# Mutations in a minibinder against a Mailhella phage tail assembly protein

The binder covered a helical face of its target, a phage tail assembly protein from Mailhella, together with neighbouring loops. On this surface, leucine and isoleucine side chains lay among charged and polar groups. The 89-residue minibinder met it with its fourth and fifth helices.

Target sequence: MKENITLKYPLNLADGKLSNIFIRRPDLGDLLDCPVKDASDIKGEAVLLARLCGMNMEDFRKLDLEDYLQVQKSYLRFRIGNDVEEGSDASVRDSVPAHGMGA

Starting binder sequence: MLDFEEFLAEVRERFGSPEEFARQEPEALEAFMEELGAEAESDDEIIDIYLRLKHIIRLFAPEMSSEKDREFHNYLRRGYEAAIRRLRQ

A model of the two together, with the target as the first chain:
């Protein structure tokens, strides 16, 4: 199941009013297909998040920043679980693969 | 959590104007993130603090070089990760 985000500022799209978006958990393919270079890669983050929300960038870029913040928050919650699991591989050089965590 | 305007005021009290912020060492922002995260009681609170500070870097971006902007983002992320690890211990 996906997480629902009720938009504070609904979008008026060609197909009608969008009041809710649904974001899914990322899988490995999402991260490989939509790489985020590091924490400063805001465009890469937006591309990834739009894909997780099932939205094209023309519509996704219209989100109010407050609503975009909620998308980022959901994504980070999804990633924390993965980060804990990854911790069992303790010989990693560092705590920073910049994958999506830069969001 | 704090209203964003109150949060922004706290950041300005700690770091000064946008120009003064742009001259800070990125380690100072990392430390501030850890400081705020140490008071948090949940992952959600730490995430909220992180995203607000990230937005503040964006607001102040016109006063800094691309490289400084990138450094602030990356060091803030380090502070975020440290805060999450600390909470989960």
């Amino acid at each position: 199941m996906k997480e629902n985000i009720t938009l504070k500022y609904p979008l008026n799209l060609a197909d009608g009013k969008l009041s809710n978006i649904f974001i899914r958990r990322p899988d490995l393919g999402d991260l490989l297909d939509c790489p985020v270079k590091d924490a400063s890669d805001i465009k890469g983050e937006a591309v990834l998040l739009a894909r997780l929300c099932g939205m094209n960038m023309e519509d996704f870029r219209k989100l109010d920043l407050e609503d975009y913040l909620q998308v980022q928050k959901s994504y980070l919650r999804f990633r924390i679980g993965n980060d804990v699991e990854e911790g069992s591989d303790a010989s990693v050089r560092d705590s920073v693969p910049a994958h999506g965590m830069g969001a | 959590m704090l209203d964003f305007e109150e949060f922004l005021a706290e950041v300005r009290e700690r770091f000064g104007s946008p120009e003064e912020f742009a001259r800070q060492e990125p380690e100072a922002l990392e430390a501030f993130m850890e400081e705020l995260g140490a008071e948090a009681e949940s992952d959600d609170e730490i995430i909220d603090i992180y995203l607000r500070l990230k937005h503040i870097i964006r607001l102040f971006a016109p006063e800094m070089s691309s490289e400084k902007d990138r450094e602030f983002h990356n060091y803030l992320r380090r502070g975020y990760e440290a805060a999450i690890r600390r909470l989960r211990q």

All structures and outcomes described here were computed, and no affinity was measured. Each trial introduced mutations into the baseline, the best design up to that point.

## Trial 1: D43M/Y50F

Set against the starting design, D43M/Y50F was predicted to bind far more weakly. In helix 4, D43 had rested against target I80 and Y50 against target L76. Both replacements removed polar groups beside nonpolar partners, but the variant could not be placed reliably, leaving the cause unresolved.

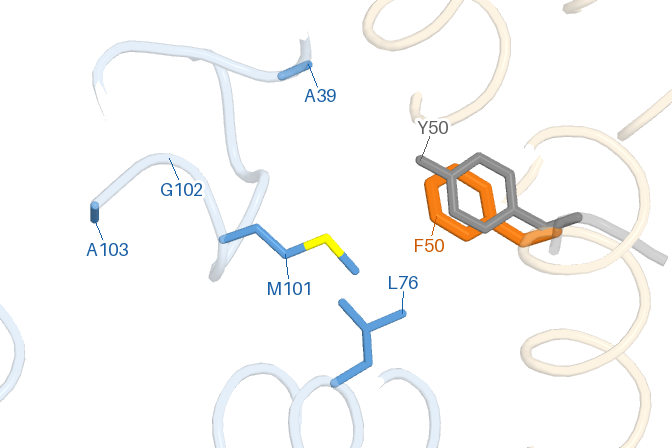
Y50F near target A39, L76 and M101, with the old side chain gray, the new one orange and target residues blue. In every panel, a dashed line is a polar contact in that particular model; some don't hold up in repeat predictions, and the text doesn't count them.

## Trial 2: I47P/Y80F

When I47P/Y80F was introduced, predicted binding declined sharply. Binder I47 had nestled among target K73, L76, R77 and I80, whereas binder Y80 only grazed L76 and I80. No credible complex emerged. Proline, which lacks a backbone amide hydrogen, may have distorted helix 4, although it was not tested alone.

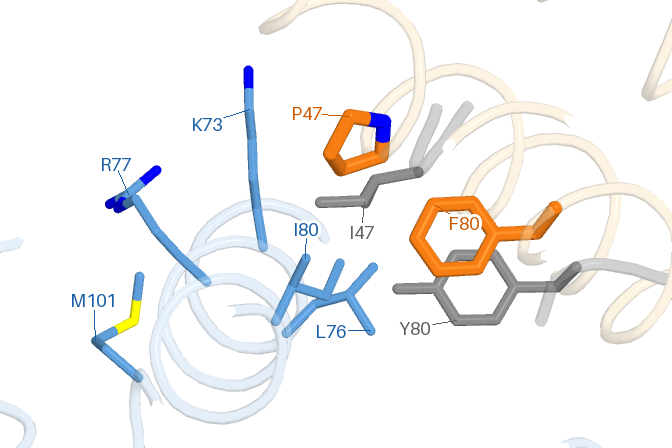
I47P/Y80F near target K73, L76, R77 and I80.

## Trial 3: D48W/L51I/R77V

With D48W/L51I/R77V in place, the binder was expected to bind much less well. Binder L51 had fitted among target L69, Q72, K73 and L76, D48 had brushed target K73, and binder R77 had lain against target A39 and M101. The new arrangement was uncertain. Isoleucine's different branching might have spoiled the fit, but the bulky tryptophan or short valine could also have been responsible.

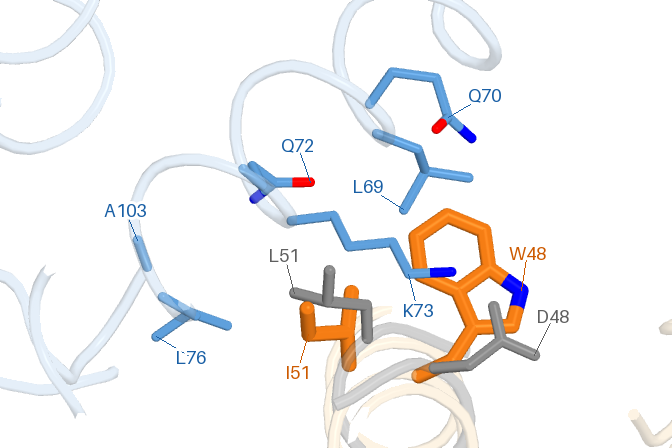
L51I and D48W near target L69, Q72, K73 and L76, with the variant laid onto the earlier pose.

## Trial 4: N74L

Here N74L greatly lowered predicted binding. N74, in helix 5, had touched target D38 and formed a hydrogen bond to the backbone of target A39. The variant had no dependable binding mode. Leucine is similar in size but its side chain cannot form hydrogen bonds, suggesting that this loop needed a polar partner.

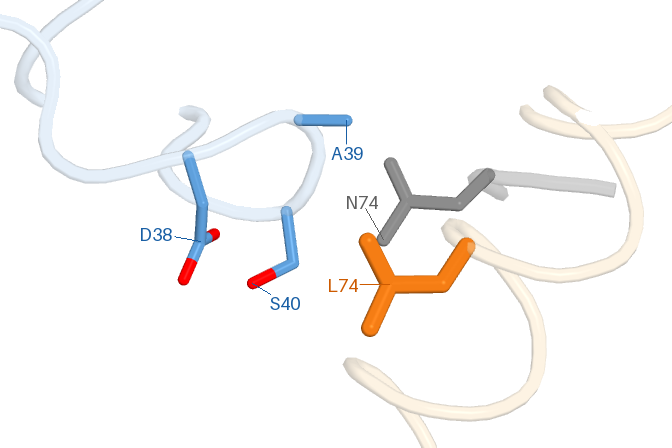
N74L beside target D38, A39 and S40.

## Trial 5: Y50T/N74D/R88K

The Y50T/N74D/R88K variant proved far inferior to the baseline in predicted binding. The original residues had contacted target L76, the D38–A39 loop and V84, respectively, and their replacements could not be positioned with confidence. Aspartate lacks asparagine's hydrogen-bond donor and might have repelled target D38, while threonine offered less surface to L76. Neither effect was isolated.

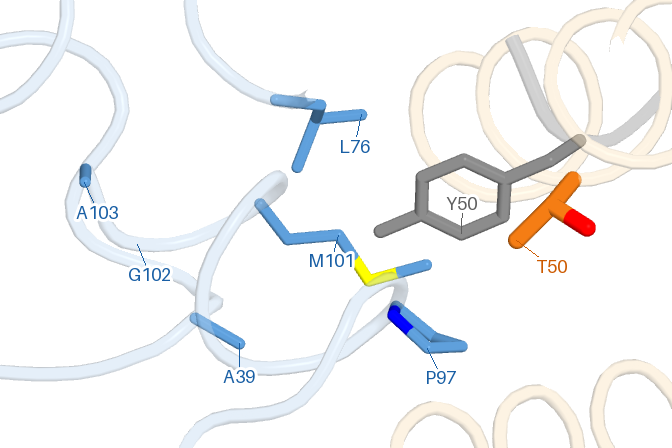
Y50T near target A39, L76 and M101.

## Trial 6: Y50E/L51E/R70M

On introduction of Y50E/L51E/R70M, modelled binding fell steeply. Binder Y50 and L51 had both covered target L76, and binder R70 had touched target S40 and formed a salt bridge with D38. No convincing complex was obtained. Placing two carboxylates against a leucine while removing a salt bridge was probably costly.

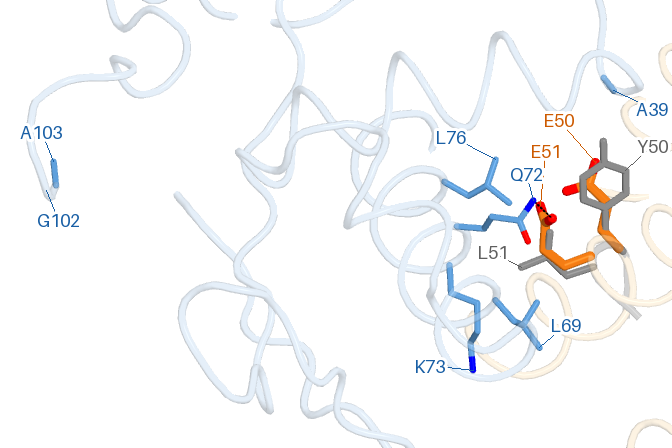
L51E and Y50E near target L69, Q72, K73 and L76.

## Trial 7: R77Y

With R77Y in place, the binder was predicted to bind better, and this variant became the baseline. The arginine in helix 5 had contacted target A39 and M101, while the tyrosine retained only A39. The contacts therefore did not explain the gain, although a rigid, uncharged ring may have suited the small alanine better than a flexible, charged chain.

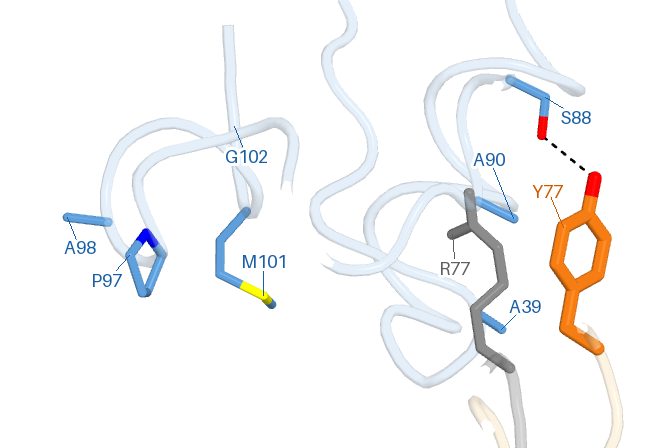
R77Y near target A39, A98, M101 and G102.

## Trial 8: F7I/R58F/H73Y

Here F7I/R58F/H73Y raised predicted binding, and all three mutations were carried forward. Binder Y73 kept the histidine's contacts with target A39 and S40 and also reached I42, a plausible partner for its larger ring. Position 58 exchanged a glancing contact with target L65 for one with I42. Position 7, in helix 1, made no lasting target contact before or after.

Elsewhere, binder R52 gained a salt bridge with target E66 and contact with L69, and binder K54 paired with target E45, while binder I47 lost contact with target R77. The benefit could not be assigned to any one mutation.

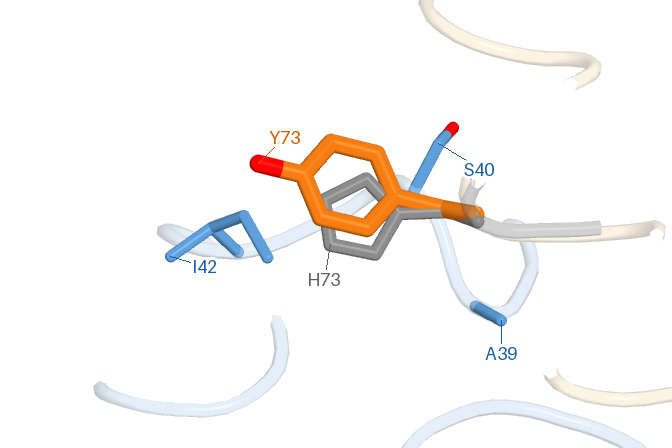
H73Y beside target A39, S40 and I42, with the old binder laid onto the new pose.

## Trial 9: Y73R/N74W/R88D

Compared with the new baseline, Y73R/N74W/R88D showed far poorer predicted binding. Binder Y73 had covered target A39, S40 and I42, N74 had formed hydrogen bonds with target D38 and A39, and R88 had touched target V84. The variant's placement was unreliable. Tryptophan may have crowded the loop, but the other two mutations also altered shape and charge.

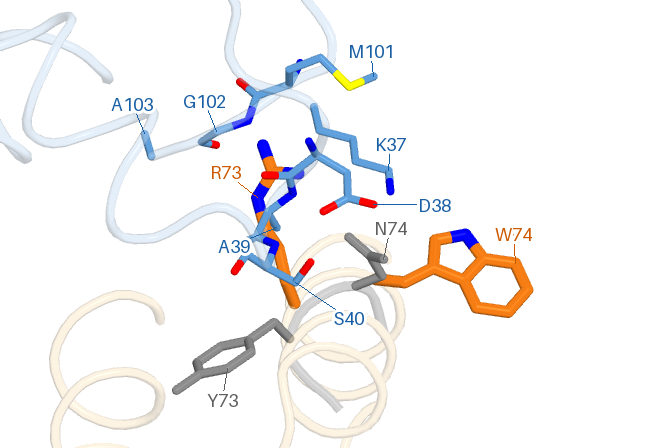
Y73R and N74W near target D38, A39 and S40, with the variant laid onto the earlier pose.

## Trial 10: R88Q

When R88Q alone was introduced, predicted binding dropped markedly. R88, at the end of helix 5, had rested on target V84, and the variant yielded no trustworthy complex. Glutamine is shorter and uncharged, but so peripheral a contact did not readily explain a loss of this size.

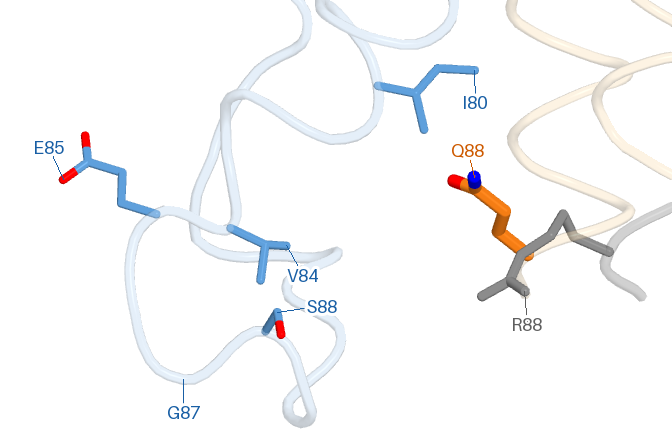
R88Q near target I80, V84 and E85.

## Trial 11: D44E/H55R/R88Y

With D44E/H55R/R88Y in place, much weaker binding was expected. Binder D44 had touched target K73 and formed a salt bridge with target R77. Binder H55 had lain on target L69 with a hydrogen bond to Q72, and R88 had met target V84. The new contacts could not be established. Longer side chains at 44 and 55 may have misaligned the polar pairs, although position 88 changed too.

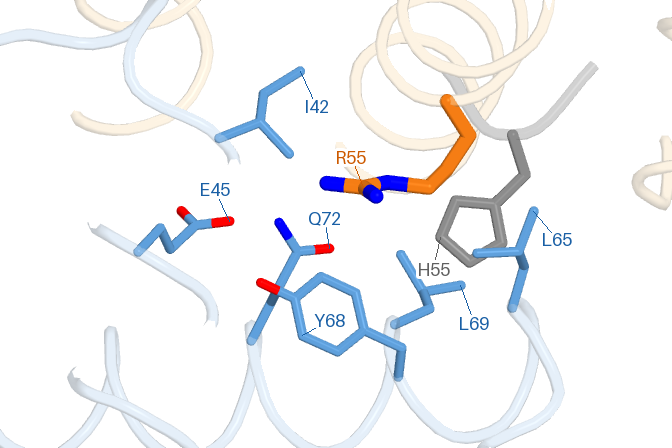
H55R near target L65, L69 and Q72.

## Trial 12: E25D

Here E25D kept predicted binding about steady and was not retained. Neither residue at this binder loop position made persistent contact with the target, so shortening the side chain while keeping its charge presumably mattered little.

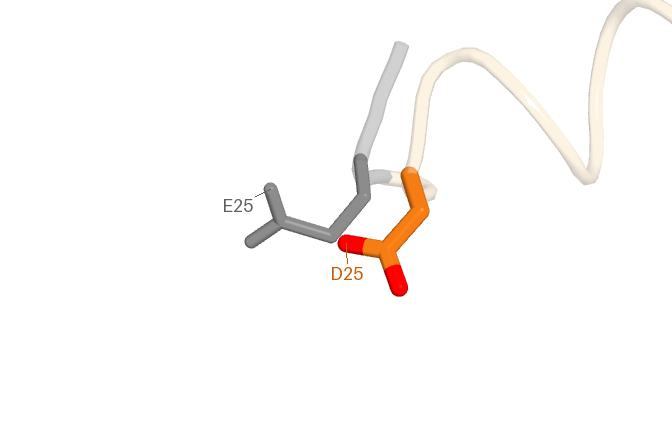
E25D, with no target residue close enough to be drawn.

## Trial 13: D3T/L87H

Set against the baseline, D3T/L87H was superior in predicted binding and replaced it. Neither position 3, in a binder loop, nor position 87, in helix 5, contacted the target consistently before or after mutation. Binder H55 did gain contact with target L65, so any benefit was probably indirect, perhaps through a small shift in how the binder sat.

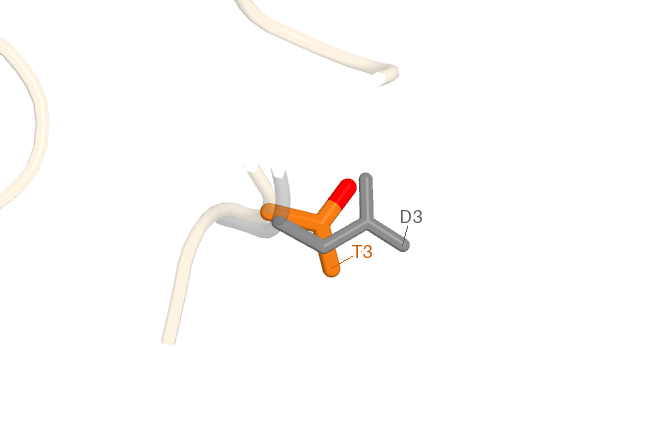
D3T, with no target residue near enough to be shown.

## Trial 14: D43G/H55R/Y77L

When D43G/H55R/Y77L was introduced, computed binding declined severely. Binder D43 had touched target I80, and H55 had engaged target L65, L69 and Q72. In this baseline, binder Y77 lay against target A39, A98, H99 and G102 and formed a hydrogen bond with R79. No well-defined complex was found. Leucine lacked tyrosine's ring and hydroxyl, while glycine may have loosened helix 4.

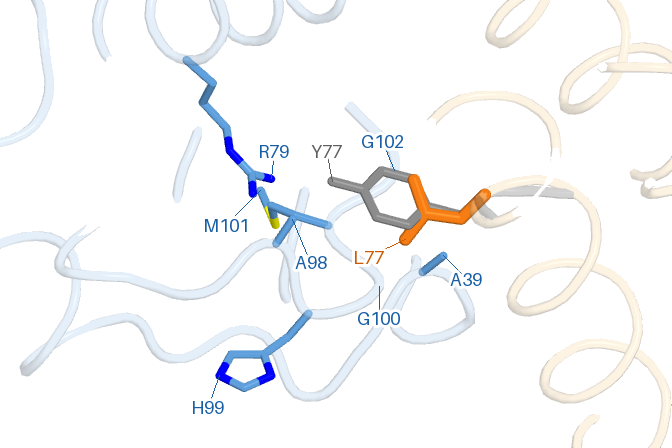
Y77L near target A39, R79, A98 and H99, with the variant laid onto the earlier pose.

## Trial 15: H55K/Y77Q/R88Q

With H55K/Y77Q/R88Q in place, the binder was predicted to bind far worse. Binder K55 kept target L69 and gained a salt bridge with E66, but lost L65 and Q72. Q77 retained only target A39. Q88 merely brushed target I80, where arginine had made close contact and a backbone hydrogen bond. Elsewhere, binder F58 gained target L65 and binder R52 lost L69. The new salt bridge apparently could not offset the combined losses.

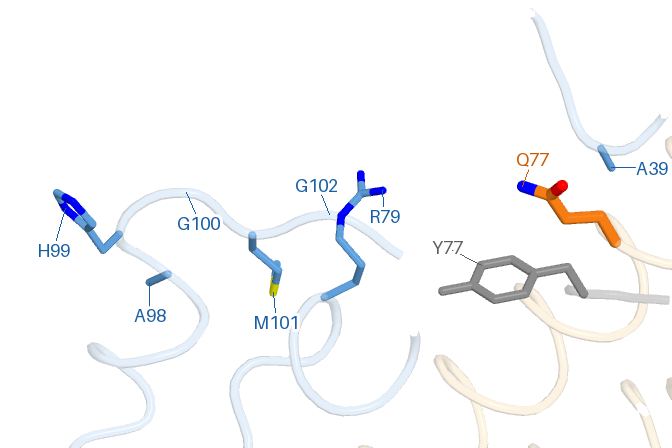
Y77Q near target A39, R79, A98, H99 and G102.

## Trial 16: I47Q/R52K/F58W

Here I47Q/R52K/F58W lowered predicted binding. Binder Q47 kept target L76 but lost K73, R77 and I80, suggesting that a polar amide filled this site less well than isoleucine. K52 remained on target L69 without the salt bridge to E66, and W58 lost the faint contact with target I42. New contacts from binder D48 to target K73 and binder Y80 to target I80 seemed insufficient to compensate.

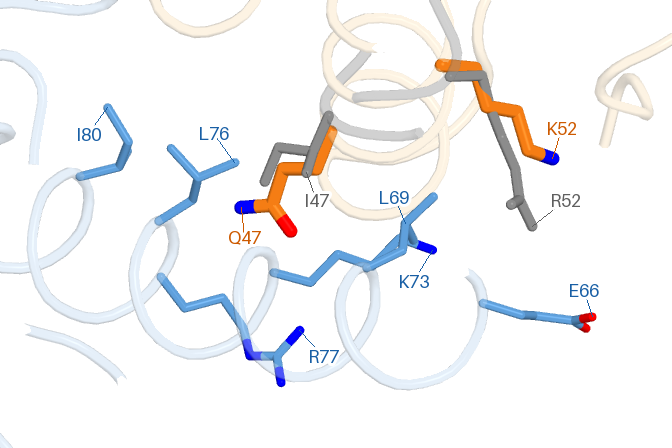
I47Q and R52K near target E66, L69, K73, L76, R77 and I80.

## Trial 17: K54L/F58Y/N74K

The K54L/F58Y/N74K variant fell far below the baseline in predicted binding. Binder K54 and N74 had both formed hydrogen bonds to the backbone of target A39, while also engaging E45 and D38, respectively. Binder F58 had only skimmed target I42. The variant's orientation remained uncertain, but disturbing both partners of A39 was a likely cause.

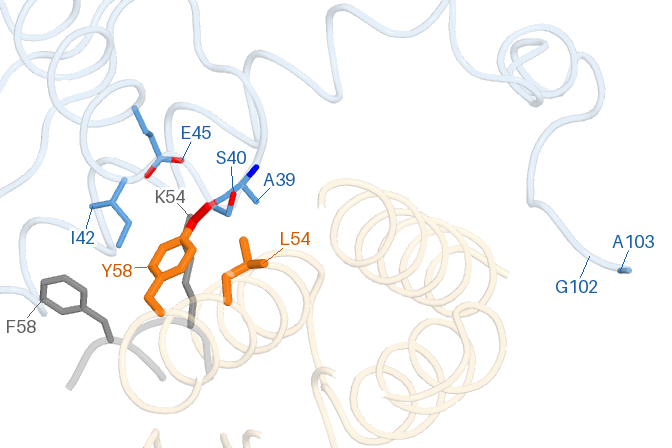
K54L and F58Y near target A39, S40, I42 and E45.

## Trial 18: H55Q/R88Q

When H55Q/R88Q was introduced, predicted binding held about steady, and the baseline was kept. Binder Q55 lost the hydrogen bond to target Q72 and only grazed L65, E66 and L69. Q88 exchanged the contacts with target I80 for a hydrogen bond to D83, and binder M1 gained contact with target L69. These gains may have balanced the losses. Since R88Q alone had fared so poorly in an earlier baseline, its effect appeared to depend on context.

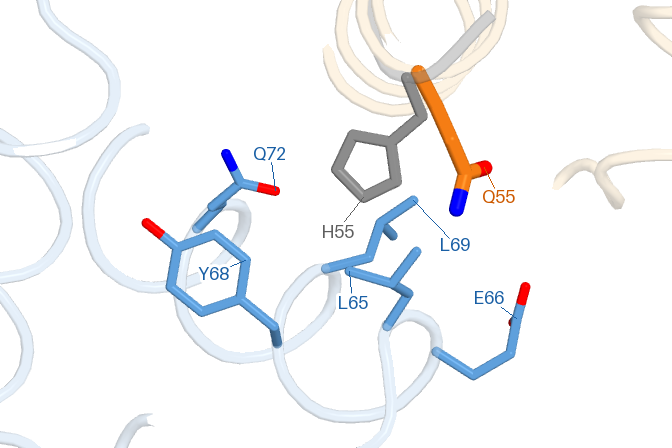
H55Q near target L65, E66, L69 and Q72.

## The resulting design and the target's preferences

The best design came from trial 13 and carried D3T/F7I/R58F/H73Y/R77Y/L87H. It had a confidently modelled interface and was predicted to bind far better than the starting design.

Final binder sequence: MLTFEEILAEVRERFGSPEEFARQEPEALEAFMEELGAEAESDDEIIDIYLRLKHIIFLFAPEMSSEKDREFYNYLYRGYEAAIRRHRQ

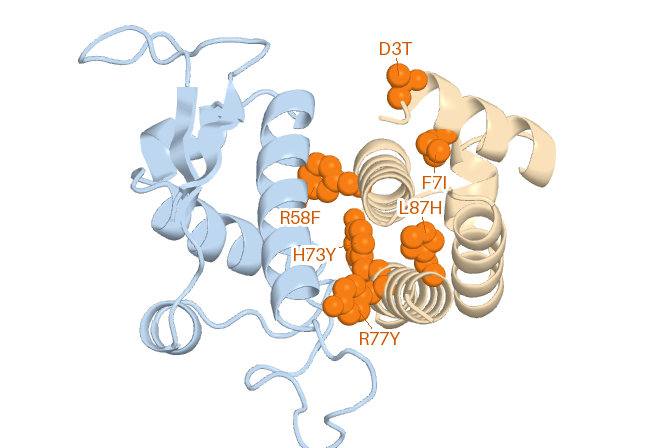
The final complex, with the target pale blue, the binder pale orange and side chains that differ from the start as orange spheres.

Along binder helix 4, the predictions favored nonpolar surfaces at I47, Y50 and L51, covering target L76 and its neighbours. Complementary charges flanked this patch, pairing binder D44, D48, R52 and K54 with target R77, K73, E66 and E45, respectively. This support came from contacts and combined mutations rather than individual tests.

On helix 5, the predictions favored the compact amide of N74 against target D38 and the A39 backbone, and tyrosine at 77, beside A39. Single mutations supported both preferences. Tyrosine at 73, reaching target I42, belonged to a favorable combination. Binder H55 and R88 made hydrogen bonds in the final model, yet were replaced together by glutamines with little predicted change.

The predictions argued against proline or polar replacements in the nonpolar patch, losing the ring at binder position 77, and exchanging N74 for a hydrophobic, bulky or charged residue. Overall, they favored a binder that covered the target's exposed leucines while keeping hydrogen-bond donors, K54 and N74, against the backbone of target A39.